# Elongation factor 1-beta and a nanobody: which substitutions help?

The target is elongation factor 1-beta from Thermoplasmatales archaeon.

Target sequence: MGKVAIKFKLMPSDVSLNLESIKEQADKIMPHYAKIVKKEISPVAFGLKALFLTVVMPDQSPDEIVEKLEKIEGIESVTVEEVGLI

Starting nanobody, numbered sequentially: QVQLVESGGGLVQAGGSLRLSCAASGSTSNILDMGWYRQAPGKQRELVAVIPFDGSTTYADSVEGRSTISSDNAKNTVYLQLSSLKPEDTAVYYCNAIEFDEDRFGGGLDYWGQGTQVTVSS

Predicted complex (target, then binder):
């Protein structure tokens, strides 16, 4: 069964959002078929940071995960940045 | 780095049972799959059972119905219960783990234990 790694970018709606606390919320909402293997907070522009999550999951649509992550309070948008085959 | 240590092998009569254990240590948080392989003298190493992080287990046909793979995540340990053992099951049993490779996006790293001998006498 093939698995993929997908990197998601989570953009906060407010520059003051504590992205460290969002890491823990991401763990709680992740479906059982998916595993977060890396969490990284990095600058994306002009004093703005985003949370990047690398998730290993079956080779299927990431839409459920995107929808769950978008519901985290304070997250404005979630986009897929990179996909790799494992 | 992940280190794997197998235990539970030994000599058993045909029809008997054994439980093999594989304890993982080191940096275990990104292990994706753990499993068991075996290698009889003069043969290639073959899959026995795999348990991925999501619990969707897979068994080789040769052991299906006679083996159960399970995990104890609190102990970072995977077990292989073998029953109704046959002389053909005689082999060195190896634990395997696949870790996500942080240095190469989408890659995996294989780790192997030293093996534990299972000998089934008739």
């Amino acid at each position: 069964m093939g698995k993929v790694a997908i990197k998601f970018k989570l953009m906060p709606s407010d520059v003051s959002l504590n992205l460290e606390s969002i890491k823990e919320q991401a763990d709680k909402i992740m479906p059982h078929y998916a595993k977060i293997v890396k969490k990284e907070i990095s600058p994306v522009a002009f004093g703005l940071k985003a949370l990047f999550l690398t998730v290993v999951m079956p080779d299927q649509s990431p839409d459920e995960i995107v929808e769950k992550l978008e519901k985290i309070e304070g997250i404005e948008s979630v986009t897929v940045e990179e996909v790799g085959l494992i | 780095q992940v280190q794997l240590v197998e235990s539970g092998g030994g000599l058993v009569q045909a029809g008997g049972s054994l439980r093999l254990s594989c304890a993982a240590s080191g940096s275990t948080s990104n292990i994706l799959d753990m499993g068991w392989y075996r290698q009889a003298p003069g043969k290639q190493r073959e899959l026995v059972a795999v348990i991925p992080f999501d619990g969707s287990t897979t068994y080789a046909d040769s052991v299906e119905g006679r083996s159960t793979i399970s995990s104890d995540n609190a102990k970072n340990t995977v077990y292989l219960q073998l029953s109704s053992l046959k002389p053909e099951d005689t082999a060195v049993y190896y634990c395997n783990a696949i870790e996500f490779d942080e240095d190469r996006f989408g890659g995996g790293l294989d780790y192997w234990g030293q093996g534990t001998q299972v000998t089934v006498s008739s």

Every structure and every change in binding described here is a computed prediction, not a laboratory measurement.

## 1. N30Y + L32I

Q: Two CDR1 residues of the starting nanobody change together, Asn30 to Tyr and Leu32 to Ile. Tag the N30Y + L32I mutant with one of: better, worse, tie.

A: Worse, and by a wide margin, according to the prediction. In the starting design, the binder's Asn30 side chain hydrogen-bonds to the backbone of the target's Val37 and also rests against that residue, while Leu32 packs against Val56. In the mutant, neither new side chain can be placed reliably, so no replacement contacts can be read. The likely trouble is that tyrosine is much larger than asparagine, but the two substitutions come together and neither can be blamed alone. The starting design remains the reference.

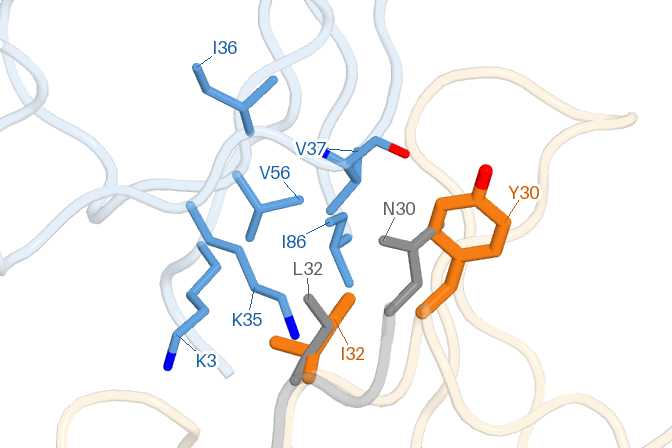
Close-up of N30Y + L32I, with old side chains in gray, new ones in orange and target residues Lys3, Lys35, Ile36, Val37, Val56 and Ile86 in blue. Each close-up shows one of several predicted models, with close polar atoms joined by dashes; the text goes by what most predictions agree on, which may be fewer bonds.

## 2. G108V

Q: Gly108 lies in CDR3, the longest of the binder's loops. Would G108V hurt how this binder sticks to the target?

A: No, it is predicted to help. Gly108 has no lasting contact with the target, and Val108 makes only a marginal one, with Ile86 in a target loop. Both of those side chains are nonpolar, so they suit each other, but so faint a touch hardly accounts for the gain. The contacts leave most of it unexplained. This mutant becomes the reference.

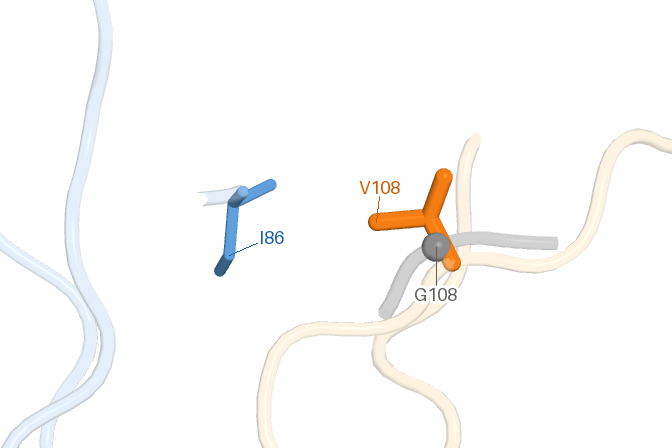
Close-up of G108V, with target residue Ile86 drawn.

## 3. N30F

Q: Asn30 in CDR1 is changed again, this time alone and to phenylalanine. Is binding to the target diminished in the N30F mutant?

A: Yes, the model expects it to be diminished. Asn30 does two things in the reference: it hydrogen-bonds to the backbone of Val37 and packs against the same residue. Phe30 keeps the packing but loses the hydrogen bond, because its side chain has no polar group to offer. That loss probably matters more than any extra greasy surface. The reference is unchanged.

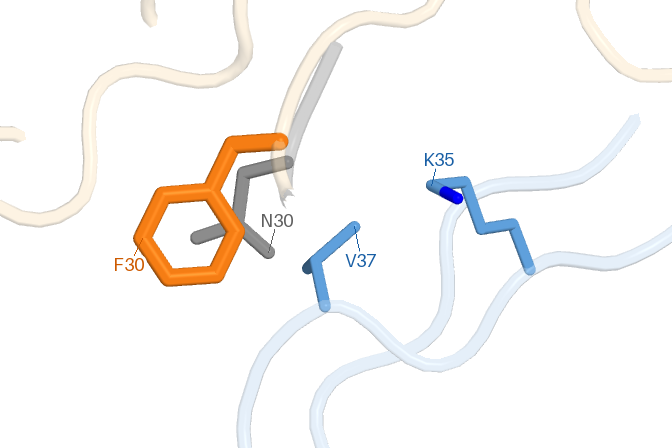
Close-up of N30F, with target residues Lys35 and Val37 drawn.

## 4. L32R

Q: Leu32, also in CDR1, becomes arginine. We would like to know, if possible, whether the L32R mutant should be considered a downgrade from the reference.

A: Yes, a severe downgrade by prediction. Leu32 packs against Val56, a strand residue of the target. Arg32 has no dependable position in the predicted structure, so its contacts cannot be described. A long, positively charged side chain is a poor match for a valine, which probably explains much of the damage. The reference carries on without this substitution.

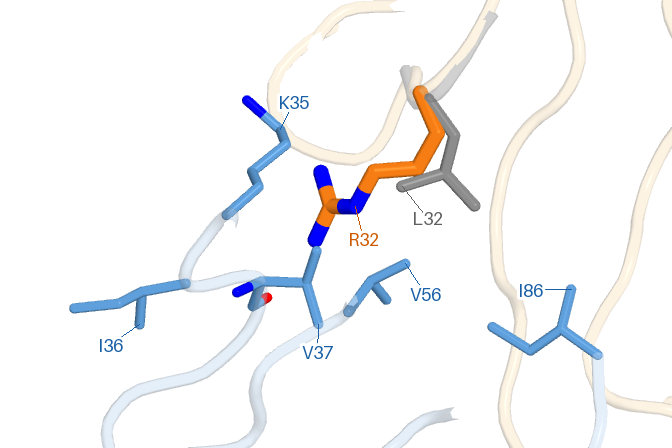
Close-up of L32R, the mutant laid onto the earlier design's pose, with target residues Lys35, Ile36, Val37, Val56 and Ile86 drawn.

## 5. D54Y + S56E

Q: Two CDR2 residues change together, Asp54 to Tyr and Ser56 to Glu. Tag the D54Y + S56E mutant with one of: better, worse, tie.

A: Better, in the model's estimate. Asp54 only grazes the target's Lys3, His32 and Tyr33, whereas Tyr54 packs properly against His32 and Tyr33. Position 56 has no steady contact before or after. Elsewhere, the binder's unchanged Asp33 gains a salt bridge with Lys3. An aromatic side chain plausibly suits a patch holding a histidine and a tyrosine, but the pair is tried only together, so the credit stays shared. Both substitutions are carried forward in the new reference.

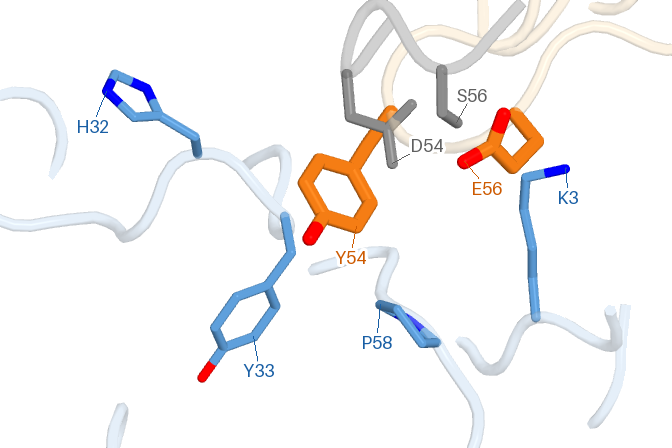
Close-up of D54Y + S56E, with target residues Lys3, His32, Tyr33 and Pro58 drawn.

## 6. R104N

Q: Arg104 sits in CDR3, beside Phe105. Would R104N hurt how this binder sticks to the target?

A: No, likely no real effect. Neither Arg104 nor Asn104 holds a steady contact with the target. Removing a positive charge here seems to cost nothing, presumably because the side chain does no work at the interface. The reference keeps its arginine.

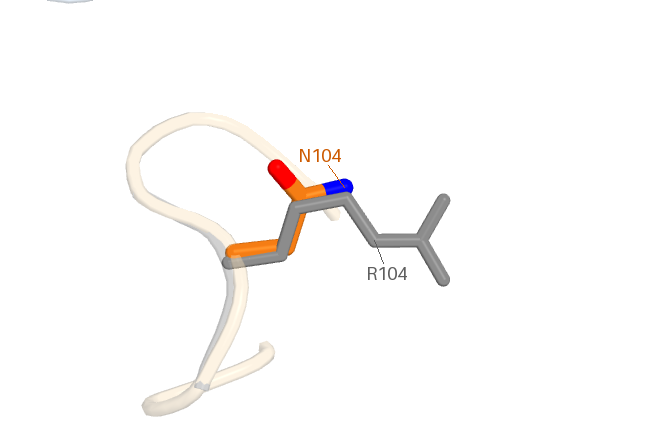
Close-up of R104N, where no target residue is close enough to be drawn.

## 7. F53E

Q: Phe53 in CDR2 becomes glutamate. Is binding to the target diminished in the F53E mutant?

A: Yes, strongly diminished, on the model's account. Phe53 packs against five target residues: Lys3, Tyr33, Ala34, Lys35 and Val56. Glu53 keeps only Lys35, which it both packs against and joins in a salt bridge. Asn30 also loses its hydrogen bond to the backbone of Val37. The inference is that one well-matched charge pair cannot repay the loss of a broad aromatic contact. The reference stands.

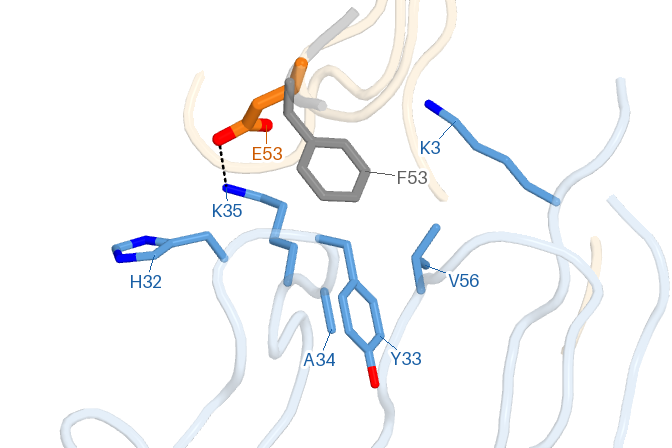
Close-up of F53E, with target residues Lys3, His32, Tyr33, Ala34, Lys35 and Val56 drawn.

## 8. F105K

Q: Phe105 in CDR3 becomes lysine. We would like to know, if possible, whether the F105K mutant should be considered a downgrade from the reference.

A: Yes, a steep downgrade in the prediction. Phe105 has the widest reach of any binder side chain, packing against Ala5, Ile6, Lys7, Thr54, Glu82, Val83 and Gly84. Lys105 holds none of them steadily. The binder's Glu102 does gain a salt bridge with the target's Lys38, yet the ranking still collapses. A charged side chain is probably ill suited to a site that had been filled by a large nonpolar ring. The reference is kept.

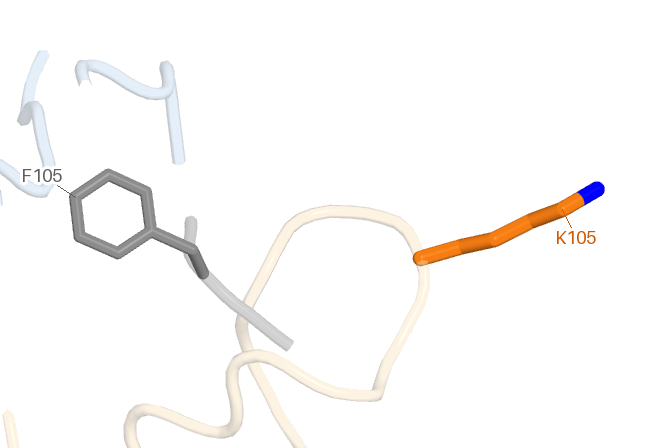
Close-up of F105K, the old binder laid onto the new pose, where no target residue is close enough to be drawn.

## 9. L32I + G106L

Q: Leu32 in CDR1 becomes isoleucine while Gly106 in CDR3 becomes leucine. Tag the L32I + G106L mutant with one of: better, worse, tie.

A: Worse, with a large predicted drop. Ile32 still packs against Val56, just as Leu32 does. Gly106 merely brushes Ala5, Leu85 and Ile86, while Leu106 packs against Gly84 and Ile86. Meanwhile the neighboring Phe105 loses its contact with Gly84. Perhaps the added bulk at 106 crowds Phe105, but the paired substitutions cannot be separated here. The reference does not move.

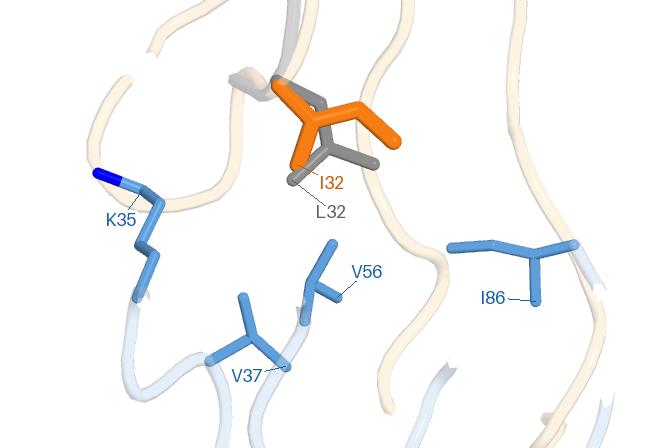
Close-up of L32I from the L32I + G106L mutant, with target residues Lys35, Val37, Val56 and Ile86 drawn.

## 10. L32F

Q: Leu32 now becomes phenylalanine, with nothing else altered. Would L32F hurt how this binder sticks to the target?

A: Yes, it is predicted to hurt badly. Phe32 touches more of the target than Leu32 does, adding Lys3 and Ile86 to Val56. In exchange, the binder's Phe100 loses its packing on Ile86. The larger ring may be competing for space that Phe100 needs, so more contact at one position is no gain overall. Leu32 stays in the reference.

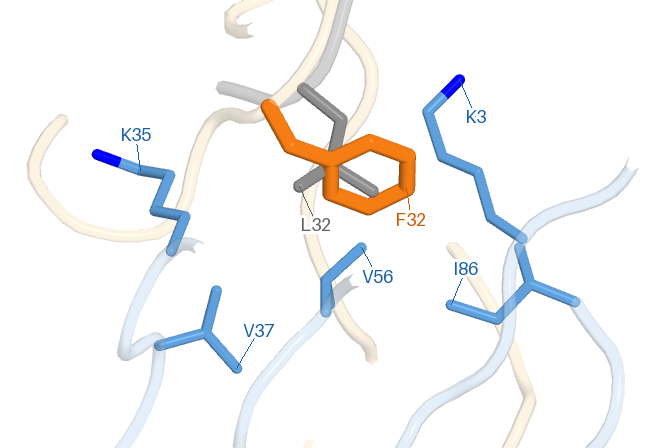
Close-up of L32F, with target residues Lys3, Lys35, Val37, Val56 and Ile86 drawn.

## 11. L32R, in the newer reference

Q: Arginine is tried again at position 32, now alongside Tyr54 and Glu56. Is binding to the target diminished in the L32R mutant?

A: Yes, heavily diminished, the calculation suggests. Leu32 still packs against Val56 in this reference, and Arg32 again cannot be placed with confidence. The altered CDR2 does not rescue it. As before, the likely mismatch is a charged side chain facing a nonpolar one. The reference is retained.

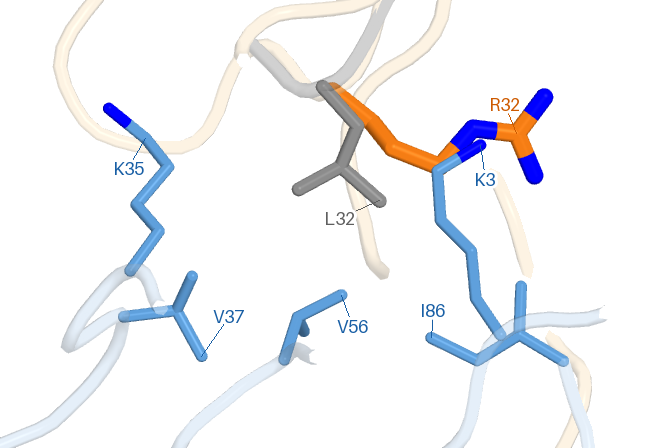
Close-up of L32R in the newer reference, the mutant laid onto the earlier design's pose, with target residues Lys3, Lys35, Val37, Val56 and Ile86 drawn.

## 12. F105N

Q: Phe105 in CDR3 becomes asparagine, which is polar but uncharged. We would like to know, if possible, whether the F105N mutant should be considered a downgrade from the reference.

A: Yes, a major downgrade as modelled. Phe105 spans target residues from Ala5 to Lys7, along with Thr54 and Glu82 to Gly84. Asn105 has no trustworthy position, so none of those contacts can be counted on. Asparagine is smaller and more polar, and probably cannot fill the same space. The reference holds.

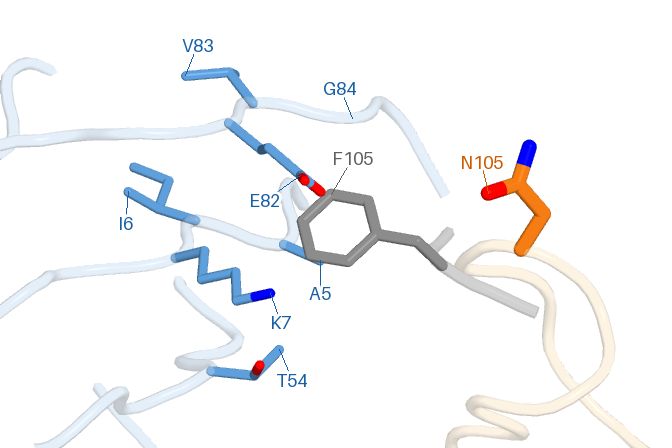
Close-up of F105N, with target residues Ala5, Ile6, Lys7, Thr54, Glu82, Val83 and Gly84 drawn.

## 13. F53L

Q: Phe53 in CDR2 becomes leucine, which is still nonpolar. Tag the F53L mutant with one of: better, worse, tie.

A: Worse, by a long way in the prediction. Phe53 packs against Lys3, Tyr33, Ala34, Lys35 and Val56, but Leu53 keeps only Lys35. Being nonpolar is evidently not enough; the smaller side chain, lacking a ring, probably cannot cover the same area. The reference retains Phe53.

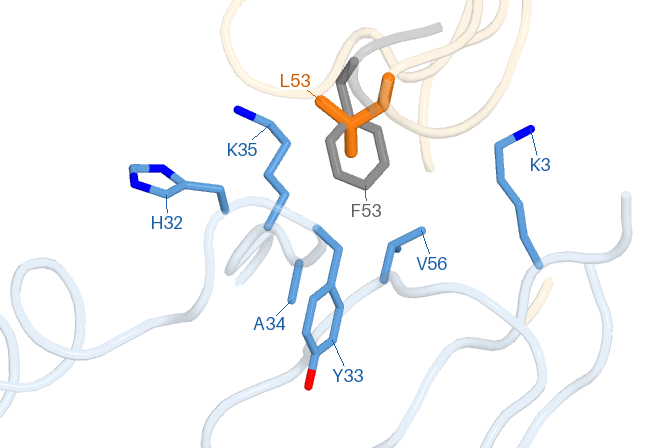
Close-up of F53L, with target residues Lys3, His32, Tyr33, Ala34, Lys35 and Val56 drawn.

## 14. P52A

Q: Pro52 sits in CDR2, next to Phe53. Would P52A hurt how this binder sticks to the target?

A: No, it is expected to help. Pro52 has no steady contact, and Ala52 only skims Lys3. Around it, Tyr54 begins packing on Lys3 but gives up His32, Phe53 gives up Lys3, and Phe100 gives up Ala5. That tally shows more losses than gains, so the contacts do not explain the improvement. Ala52 joins the reference.

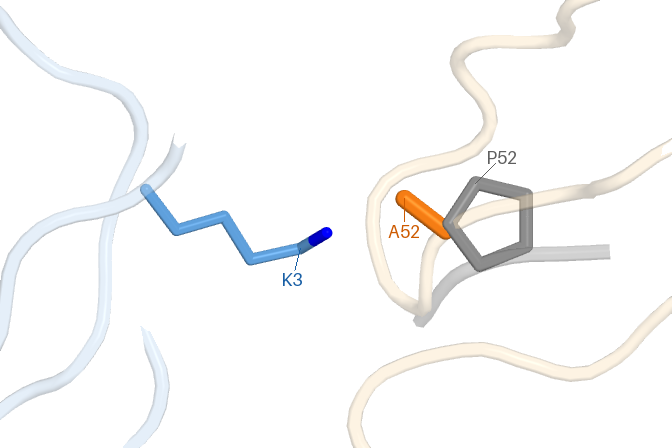
Close-up of P52A, with target residue Lys3 drawn.

## 15. F53W + E56F

Q: Two CDR2 residues change, Phe53 to Trp and Glu56 to Phe. Is binding to the target diminished in the F53W + E56F mutant?

A: Yes, diminished, by the model's reckoning. Trp53 trades Ala34 for Lys3 and Met57, keeps Tyr33, Lys35 and Val56, and adds a hydrogen bond to the backbone of Tyr33. Phe56 packs on Met1, which Glu56 barely reaches. Leu32 also gains Lys3, while Tyr54 loses it. The local contacts look richer, so they do not explain the poorer ranking, and the two substitutions cannot be told apart. The reference stays put.

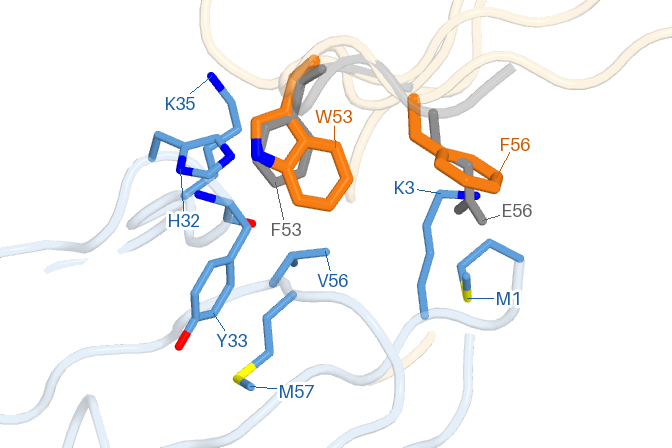
Close-up of F53W + E56F, with target residues Met1, Lys3, His32, Tyr33, Lys35, Val56 and Met57 drawn.

## 16. D33Q + Y54I

Q: Asp33 in CDR1 becomes glutamine and Tyr54 in CDR2 becomes isoleucine. We would like to know, if possible, whether the D33Q + Y54I mutant should be considered a downgrade from the reference.

A: Yes, a very large one by prediction. Asp33 forms a salt bridge with Lys3; Gln33, which is uncharged, packs on Met1 instead. Tyr54 packs on Lys3, Tyr33 and Pro58, but Ile54 keeps only Tyr33. Phe53 loses Tyr33 as well. Glu56 picks up a salt bridge with Lys3 and Phe100 regains Ala5, without rescuing the ranking. Losing a charge and an aromatic ring together is a plausible cause, though their shares are unknown. The reference is untouched.

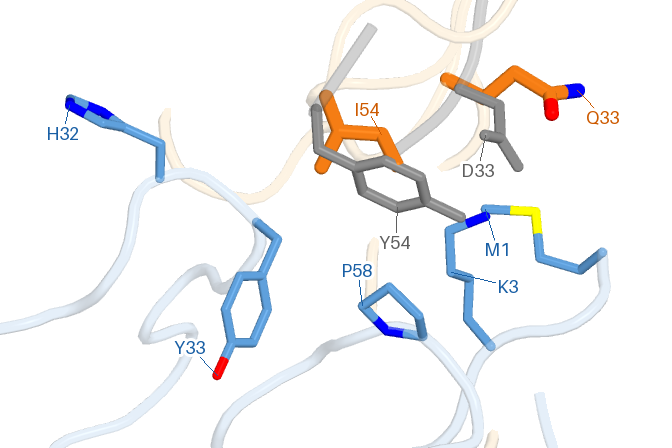
Close-up of D33Q + Y54I, with target residues Met1, Lys3, His32, Tyr33 and Pro58 drawn.

## 17. F100Y

Q: Phe100 in CDR3 becomes tyrosine, which adds a hydroxyl group to the ring. Tag the F100Y mutant with one of: better, worse, tie.

A: Better, as far as the model can tell. Tyr100 packs on the same four target residues as Phe100: Val37, Thr54, Val56 and Ile86. The one listed change is a loss, as Phe105 no longer packs on Gly84. Tyrosine keeps the aromatic ring, which fits the preserved contacts, but nothing in them accounts for the gain. This mutant becomes the reference.

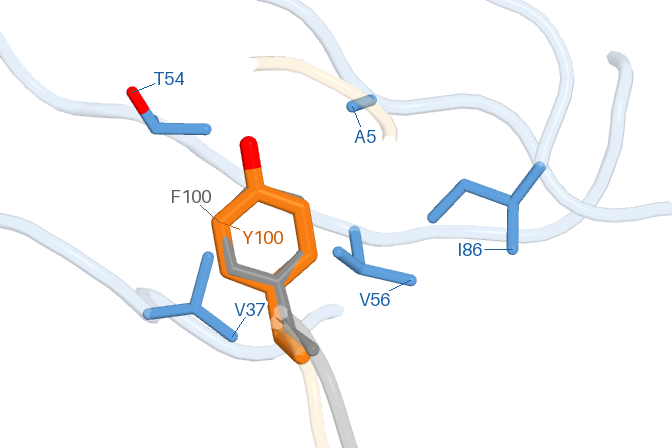
Close-up of F100Y, with target residues Ala5, Val37, Thr54, Val56 and Ile86 drawn.

## 18. G106F

Q: Gly106 in CDR3 becomes phenylalanine, this time with no partner. Would G106F hurt how this binder sticks to the target?

A: Yes, it's predicted to hurt. Gly106 only skims Ala5, Leu85 and Ile86, whereas Phe106 packs on Glu82, Val83, Gly84 and Ile86. Tyr54 also gains His32. Against that, Tyr100 loses both Thr54 and Ile86. The bulky newcomer probably disturbs a neighbor that was already well placed. The reference keeps Gly106.

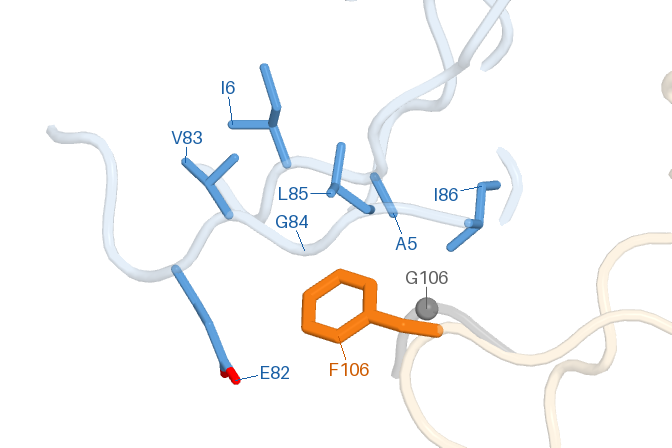
Close-up of G106F, with target residues Ala5, Ile6, Glu82, Val83, Gly84, Leu85 and Ile86 drawn.

## The overall best

The best design is the F100Y mutant, which carries P52A, D54Y, S56E, F100Y and G108V together. It is predicted to bind far better than the starting nanobody.

Final sequence: QVQLVESGGGLVQAGGSLRLSCAASGSTSNILDMGWYRQAPGKQRELVAVIAFYGETTYADSVEGRSTISSDNAKNTVYLQLSSLKPEDTAVYYCNAIEYDEDRFGGVLDYWGQGTQVTVSS

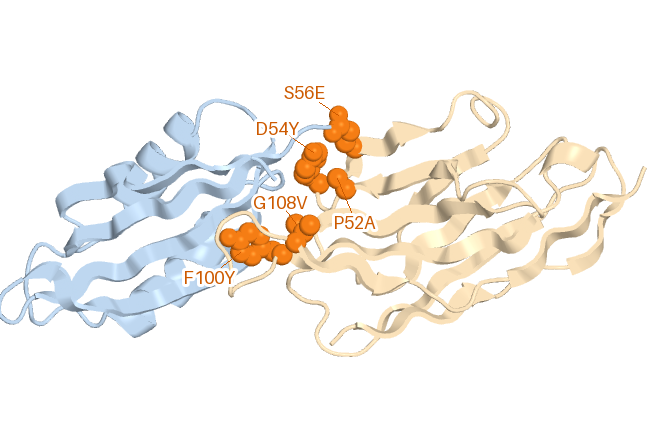
The whole final complex, with the target in pale blue, the binder in pale orange and the side chains that differ from the start as orange spheres.

## What this target wants from a binder

The predictions favor large aromatic side chains at the core positions. Phe105 covers Ala5 to Lys7, Thr54, Glu82 and Val83, and both polar replacements fail badly. Phe53 covers Tyr33 to Lys35 and Val56; glutamate and leucine are much worse, while tryptophan is tested only with a second substitution. At position 100 an aromatic ring over Val37, Thr54, Val56 and Ile86 works, with tyrosine favored over phenylalanine.

Around that core, fit matters. Position 32 favors leucine against Val56: arginine and phenylalanine both cost a great deal, and isoleucine appears only in failing pairs. Position 30 favors asparagine, which can hydrogen-bond to the backbone of Val37. Asp33 and Tyr54 both engage Lys3 and look worth keeping, though their separate worth is untested.

What to avoid is charge at 32, 53 or 105, and bulk at 106. New contacts are no guarantee: several mutants gain some and still rank lower. Ala52 and Val108 are favored for reasons the contacts do not show, and position 104 seems free to vary, at least to asparagine.